Designing an antibody Fv against UPF0102 protein CME01_10420

The target, UPF0102 protein CME01_10420 from Alphaproteobacteria (possibly a single domain of it): MKPWQGQVNNFVGQGGEAAAGRFLQQQGYEIVETNWTCKIGEIDLIARQNRLIIFVEVKTSKTIASALQMIGQAQQRRITNAAQIWIRENAFGPSYLFRFDAILVGSDQKLQHIQGAWTA

The starting Fv: VH: QVHLVQSGAEVKEPGSSVTVSCKASGGIFRDYAYSWVRQAPGQGLEWMGGIIVIFNVATSAQRFQGRVTFTADESTTTVYMDLSSLRSDDTAVYYCARIPAVYDGGIDEDNALDLPSWGQGTLVTVSS VL: EIVMTQSPATLSLSSGERATLSCRASRSVSNELAWYQQKPGQAPRLLIYDASKRATGFSARFAGSGSGTEFTLTISSLQSEDSAIYYCQQDAFGQPWTFGQGTKVEIK

Predicted structure:
Amino acid sequence: MKPWQGQVNNFVGQGGEAAAGRFLQQQGYEIVETNWTCKIGEIDLIARQNRLIIFVEVKTSKTIASALQMIGQAQQRRITNAAQIWIRENAFGPSYLFRFDAILVGSDQKLQHIQGAWTA
Amino acid sequence: QVHLVQSGAEVKEPGSSVTVSCKASGGIFRDYAYSWVRQAPGQGLEWMGGIIVIFNVATSAQRFQGRVTFTADESTTTVYMDLSSLRSDDTAVYYCARIPAVYDGGIDEDNALDLPSWGQGTLVTVSS
Amino acid sequence: EIVMTQSPATLSLSSGERATLSCRASRSVSNELAWYQQKPGQAPRLLIYDASKRATGFSARFAGSGSGTEFTLTISSLQSEDSAIYYCQQDAFGQPWTFGQGTKVEIK
Repeated sequence: MKPWQGQVNNFVGQGGEAAAGRFLQQQGYEIVETNWTCKIGEIDLIARQNRLIIFVEVKTSKTIASALQMIGQAQQRRITNAAQIWIRENAFGPSYLFRFDAILVGSDQKLQHIQGAWTA
Repeated sequence: QVHLVQSGAEVKEPGSSVTVSCKASGGIFRDYAYSWVRQAPGQGLEWMGGIIVIFNVATSAQRFQGRVTFTADESTTTVYMDLSSLRSDDTAVYYCARIPAVYDGGIDEDNALDLPSWGQGTLVTVSS
Repeated sequence: EIVMTQSPATLSLSSGERATLSCRASRSVSNELAWYQQKPGQAPRLLIYDASKRATGFSARFAGSGSGTEFTLTISSLQSEDSAIYYCQQDAFGQPWTFGQGTKVEIK
């Protein structure tokens, strides 16, 4: 089980995904994957906290409102389908809860974590 | 409040198949994962696999080698386990268990994270 | 898969005594360990989850402890209704559920 042995422990730099990773770690999440890719899509961050697994889309823009508009239905569907593959390969077990989140990052590095930004 | 009601006991011949049903009530059916665990007479518990309804993802334990299928019917709030090519050592009580799979907000520690609910069990006897 | 080993196989004690049940995992499961109580003819009943959190409906006499590979269930003052088989179960992320073989607790 490679993903669990290769857990991401540190985030450096000023990019939106790095800021999102640090934010989640400060909130008590363990980062399991960064930029995870399969043949049908990609997921920016996958994180866990106890039994909760979140699939996170990170969007950066000048404003939070602009970032929110960047998460369309087609992208939500691709992320959801990619998550099903990841779950089958890594986290299938009857004990885990799943959620899709967005982290919106403004140009001032302020973040908004939208828990449950869409449903499967 | 949460009830998992399983189908009745069955007597089967070797080589045949069995379907065990598990009807759920309480909560939103698709928000759960359903696990199947069996227990041979006088033995311990063995996980067989399960299904996460909202994602339609089913996985079986490797020892069942494609003999087991897990399905869900949202219209009847029922999950199914189909086990084929039965052998005498498949004689067991088969349990379904329900666990939340969708996190919709904060955790209520007084509710203990919606603890697993278990069905009453279904005895499947495979004649020797 | 992760092998769970319980000891002792049987624990025979008098009412009021302290019972100590051990569970060892073949590799670390962090705190993702549950204990179940099963009485004859009944489905298993969740007793402890996440190594140390007690499920609703169980007395404070039941306490779970441990992390990593070694876990303990303690019953501080054994009562007649505690006679059952106790199973540990790991539900570590990305792993199939596996159960220990059980410890039978008997009241003399």

Binder residues carry H: for the heavy chain or L: for the light chain, and target residues have no prefix. Numbering runs sequentially along each chain, without an antibody scheme. All structures and binding outcomes here are computed, and none has been checked by experiment.

The site centres on a target loop, Asn90 to Tyr96, and the strand that follows it, Leu97 to Phe100. CDR-H2 covers a largely hydrophobic patch between this strand and the helix bearing Gln84 and Ile87. CDR-H3 runs along the strand, while CDR-L3 meets the loop. Nearby, L:Glu32 and L:Asp50 form salt bridges with Arg48 and Arg51, respectively.

1. H:Ala101Leu enlarges a CDR-H3 residue whose backbone hydrogen-bonds to the backbone of Phe98. With leucine in place, the binder is predicted to fall far short of the running best, here the starting design. No reliable pose emerges, so new contacts cannot be read. Backbone pairing holds two chains close together, and probably leaves too little room for leucine.

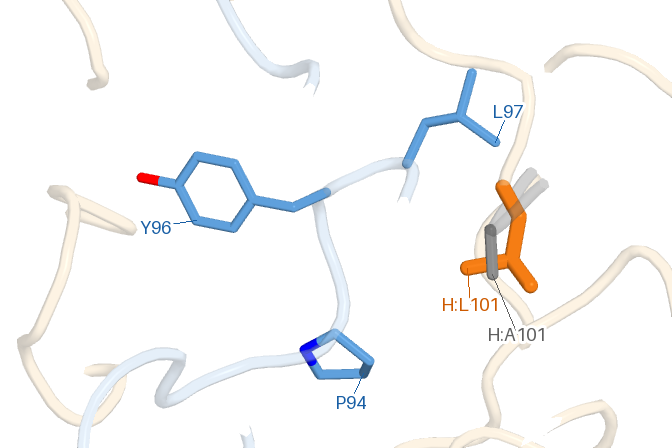
H:Ala101Leu beside Pro94, Tyr96 and Leu97, with the old side chain gray, the new one orange and target residues blue. In every panel, a dashed line is a polar contact in that particular model; the text goes by what most predictions agree on, which may be fewer bonds.

2. H:Phe55Leu replaces a CDR-H2 ring that nestles among Gln84, Ile87, Phe98, Phe100 and Ala120. The binder bearing it is expected to stick far worse than the running best. The complex cannot be modelled with confidence. Leucine is still hydrophobic, so the patch likely needs the reach and broad face of a ring.

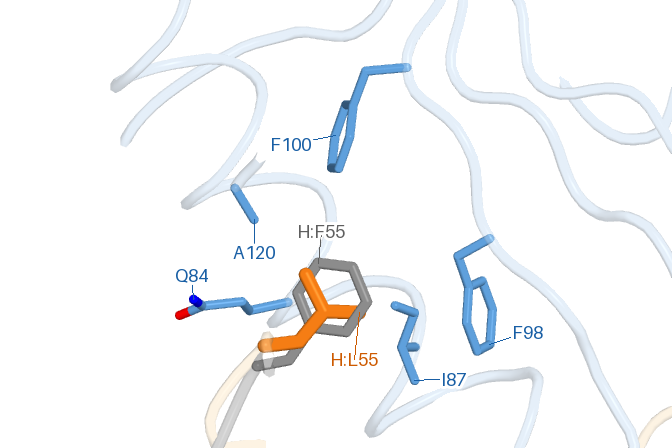
H:Phe55Leu among Gln84, Ile87, Phe98, Phe100 and Ala120.

3. H:Val57Phe alters a CDR-H2 residue resting against Gln84 and Arg88 on the helix. Predicted binding after this mutation is much weaker, and valine stays. Again there is no trustworthy pose to inspect. A compact side chain plausibly fits against the helix where a phenyl ring would collide.

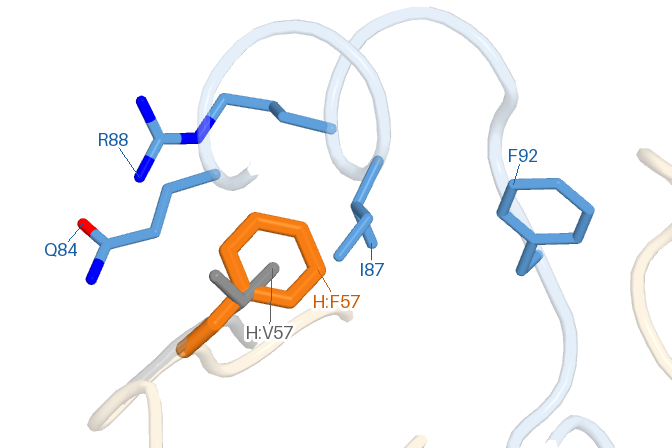
H:Val57Phe near Gln84, Ile87, Arg88 and Phe92.

4. L:Trp97Ser removes a CDR-L3 indole that lies against Pro94 and hydrogen-bonds to Ser95. Applied to this binder, it is predicted to benefit binding, and it joins the running best. Serine only grazes Pro94, but L:Asp91 now meets Gly93 and Pro94, and H:Thr59 reaches Ala91. Removing the rigid ring may let the target loop settle closer to these other residues.

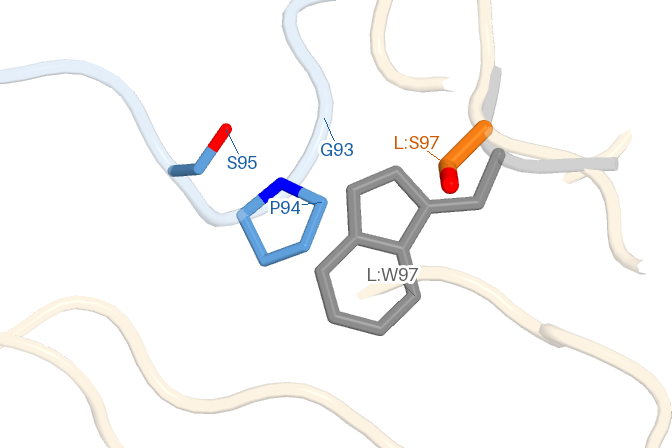
L:Trp97Ser beside Gly93, Pro94 and Ser95.

5. L:Gly94Arg adds a long, positive side chain where CDR-L3 only brushes Asn90, Ala91 and Phe92. Assessed by computation, the binder outperforms the running best, and the mutation is kept. Arginine forms a salt bridge with Glu33 and lies along Asn90, hydrogen-bonding to it. These additions probably outweigh a lost contact between L:Phe93 and Trp86.

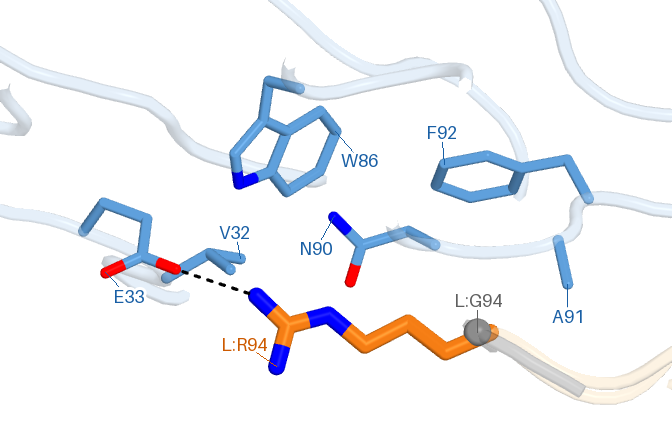
L:Gly94Arg with Glu33, Trp86, Asn90, Ala91 and Phe92.

6. H:Ala33Ser/H:Pro116Glu changes a CDR-H1 residue at the fringe of Pro94 and a CDR-H3 residue with no stable target contact. With both in place, the modelled binder appears to outbind the running best, so both are carried forward. Neither new side chain adds a contact, although H:Glu109 gains a backbone hydrogen bond to Arg51. Replacing proline might let CDR-H3 rearrange, but the contacts do not settle the cause, and neither mutation can be credited alone.

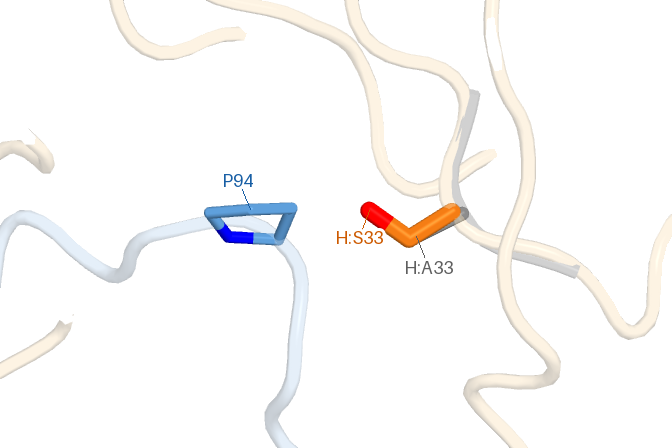
H:Ala33Ser next to Pro94.

7. H:Ile99Phe puts a ring at a CDR-H3 position touching Pro94 and Ser95. The binder bearing it is predicted to hold the target about as well as the running best, which keeps isoleucine. Phenylalanine touches Pro94 but not Ser95, and the bond from the H:Glu109 backbone to Arg51 disappears. Either hydrophobic side chain seems able to cover the proline.

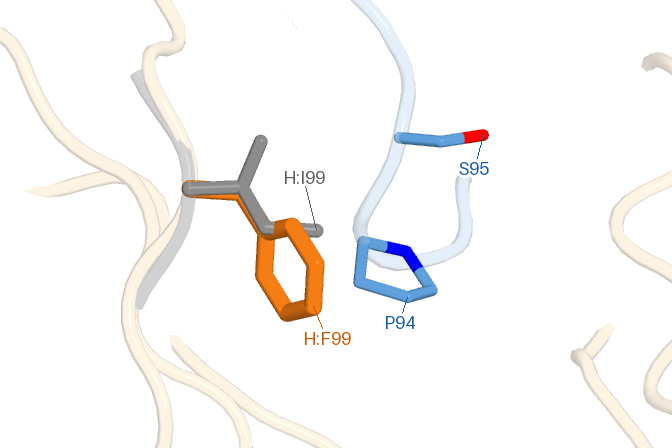
H:Ile99Phe beside Pro94 and Ser95.

8. L:Ala92Val/L:Arg94Tyr changes an alanine that skims Tyr96 and the arginine that engages Glu33 and Asn90. Computed binding after this pair is much weaker, and both are dropped. Valine still only skims Tyr96, while tyrosine leans on Trp4 and Asn90 without the salt bridge or hydrogen bond. Light-chain acids gain contacts with Arg51, but the heavy chain loses contacts with Arg51, Ala91 and Gly93. Losing the Glu33 pairing is a likely cause, though valine may contribute.

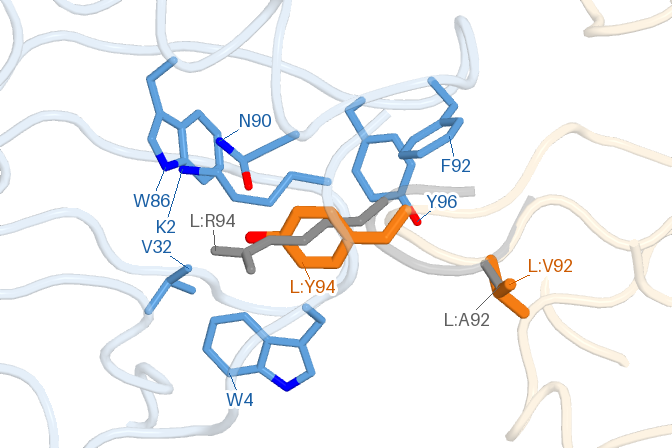
L:Ala92Val/L:Arg94Tyr with Trp4, Asn90, Phe92 and Tyr96.

9. H:Asp31Asn neutralises a CDR-H1 residue that has no lasting contact with the target. It is predicted to be roughly neutral for binding and is not adopted. Asparagine finds no partner either, which suggests that this charge matters little to the interface.

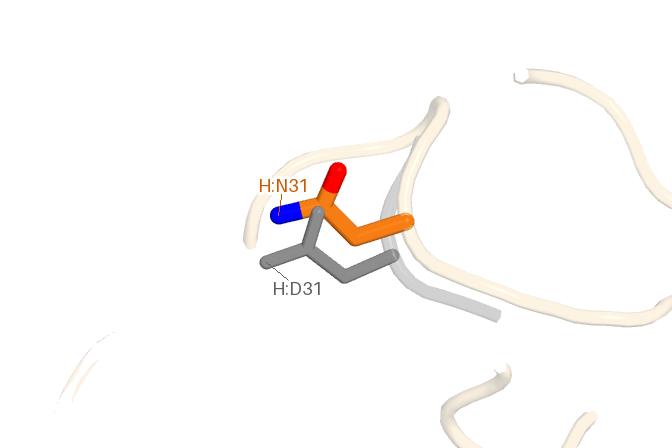
H:Asp31Asn, with no target residue near enough to draw.

10. H:Ile52Phe/L:Ser97Arg enlarges a CDR-H2 residue touching Phe98 and the serine that grazes Gly93 and Pro94. In the prediction, the binder performs much like the running best, which stays unchanged. Phenylalanine spreads over Ile87, Ala91, Pro94, Tyr96 and Phe98, and arginine meets Pro94 and hydrogen-bonds to Ser95. Among other shifts, H:Thr59, H:Ile99 and H:Glu109 lose contacts. Gains and losses may cancel, or one mutation may mask the other.

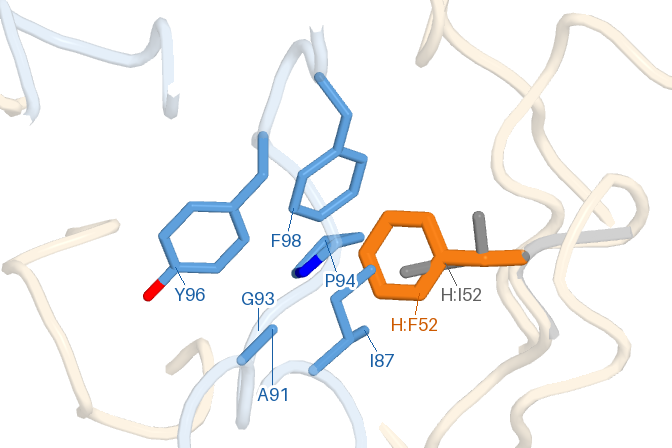
H:Ile52Phe among Ile87, Ala91, Pro94, Tyr96 and Phe98.

11. H:Ala112Ser adds a hydroxyl to a CDR-H3 residue lying against Leu97. With serine in place, the modelled binder appears to roughly match the running best, and alanine stays. Serine keeps the Leu97 contact and hydrogen-bonds to Arg51. That bond may only repay the cost of stripping water from the two polar groups.

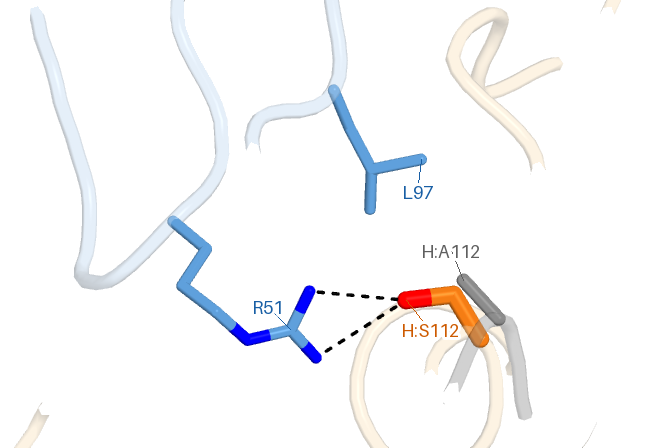
H:Ala112Ser near Arg51 and Leu97.

12. L:Tyr49Asn shrinks a framework residue in marginal contact with Arg51. The binder bearing it is expected to stick worse than the running best, so tyrosine remains. Asparagine is just as peripheral. L:Glu32 gains contact with Arg51, but H:Ile99 leaves Pro94 and Ser95, and H:Glu109 loses its backbone bond to Arg51. The tyrosine may act indirectly, by propping up CDR-H3.

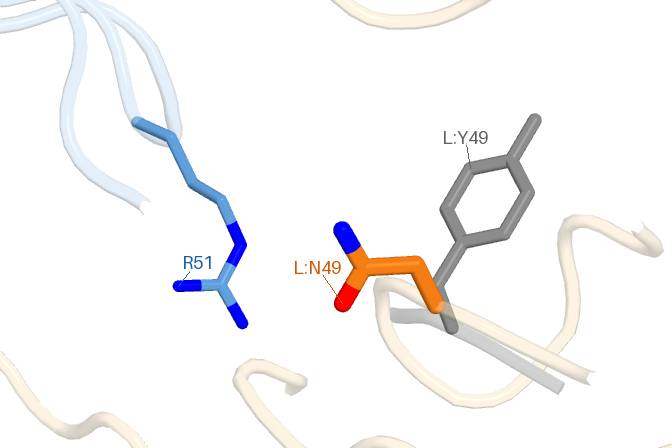
L:Tyr49Asn beside Arg51.

13. H:Ser35Asp/L:Phe93Tyr changes a CDR-H1 serine that brushes Pro94 and a CDR-L3 ring surrounded by Val32, Arg48, Ile53, Phe92 and Tyr96. Predicted binding afterwards is weaker, and neither mutation is kept. Aspartate presses on Pro94, while tyrosine loses Val32, Ile53 and the backbone hydrogen bond that phenylalanine made to Tyr96. A hydroxyl may suit this hydrophobic pocket poorly, and a charge against proline may also be costly. The trial cannot separate the two effects.

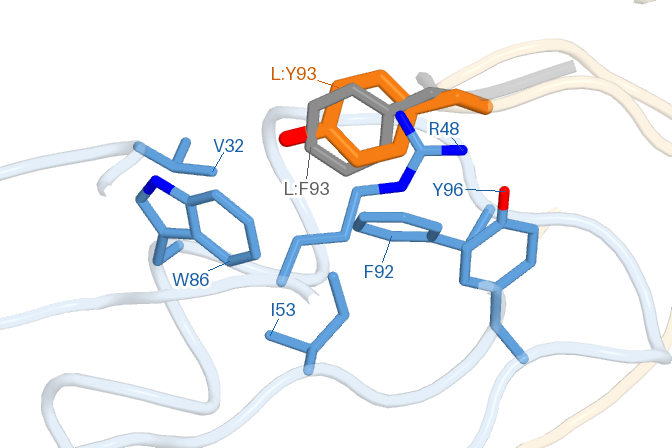
L:Phe93Tyr among Val32, Arg48, Ile53, Trp86, Phe92 and Tyr96.

14. H:Phe55Trp/L:Asp50Asn enlarges the ring between helix and strand, and neutralises a CDR-L2 acid bonded to the target's Asn50 and Arg51. The pair is predicted to be highly detrimental to binding and is discarded. Tryptophan retains the old contacts and adds Ala83, whereas L:Asn50 makes only a hydrogen bond to Arg51. H:Tyr103 loses its backbone pairing with Phe98, and H:Arg30 its bond to Ala120. The missing salt bridge could be responsible, as could a larger ring displacing the heavy-chain loops.

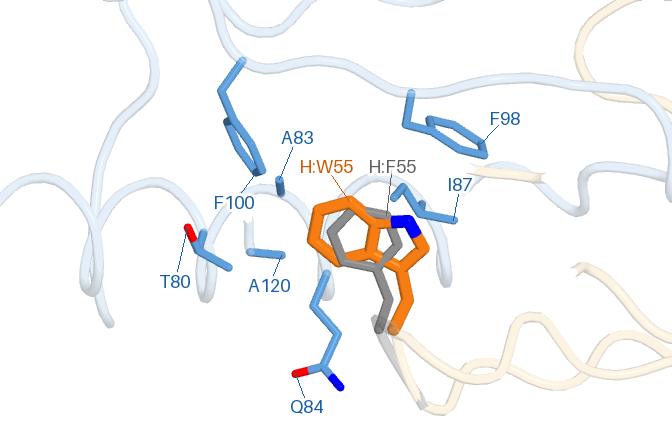
H:Phe55Trp with Ala83, Gln84, Ile87, Phe98, Phe100 and Ala120.

The best design overall comes from trial 6 and carries H:Ala33Ser/H:Pro116Glu/L:Gly94Arg/L:Trp97Ser. Its interface is confidently modelled, and it is predicted to bind far better than the start.

Its sequence: VH: QVHLVQSGAEVKEPGSSVTVSCKASGGIFRDYSYSWVRQAPGQGLEWMGGIIVIFNVATSAQRFQGRVTFTADESTTTVYMDLSSLRSDDTAVYYCARIPAVYDGGIDEDNALDLESWGQGTLVTVSS VL: EIVMTQSPATLSLSSGERATLSCRASRSVSNELAWYQQKPGQAPRLLIYDASKRATGFSARFAGSGSGTEFTLTISSLQSEDSAIYYCQQDAFRQPSTFGQGTKVEIK

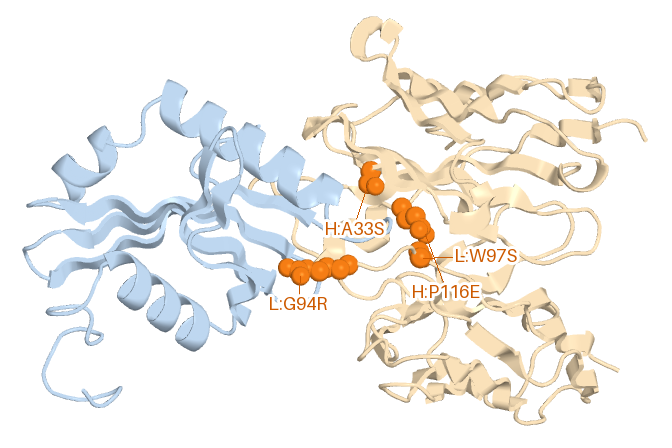
The final complex, with the target pale blue, the binder pale orange and side chains that differ from the start as orange spheres.

What does this target want from a binder? Along the helix and strand, the predictions favor close fit: phenylalanine at H:55, compact valine at H:57 and small alanine at H:101, whose backbone joins that of H:Tyr103 in pairing with Phe98. Around the loop, they favor serine over tryptophan at L:97, with a hydrophobic side chain at H:99 covering Pro94. H:Ser33 and H:Glu116 are supported only as a pair.

On the light-chain side, the favored design matches charges, setting L:Arg94 against Glu33, L:Glu32 against Arg48 and L:Asp50 against Arg51. It also keeps the rings of L:Phe93 and L:Tyr49. The evidence for L:Asp50 and L:Phe93 comes from paired mutations, and that for L:Glu32 from contacts alone.

The predictions argue against bulk at H:57 or H:101, against removing the ring at H:55 or L:49 and, less certainly, against giving up the salt bridges at L:50 and L:94. They also show that extra contacts need not improve a design, so each mutation is best judged across the whole interface.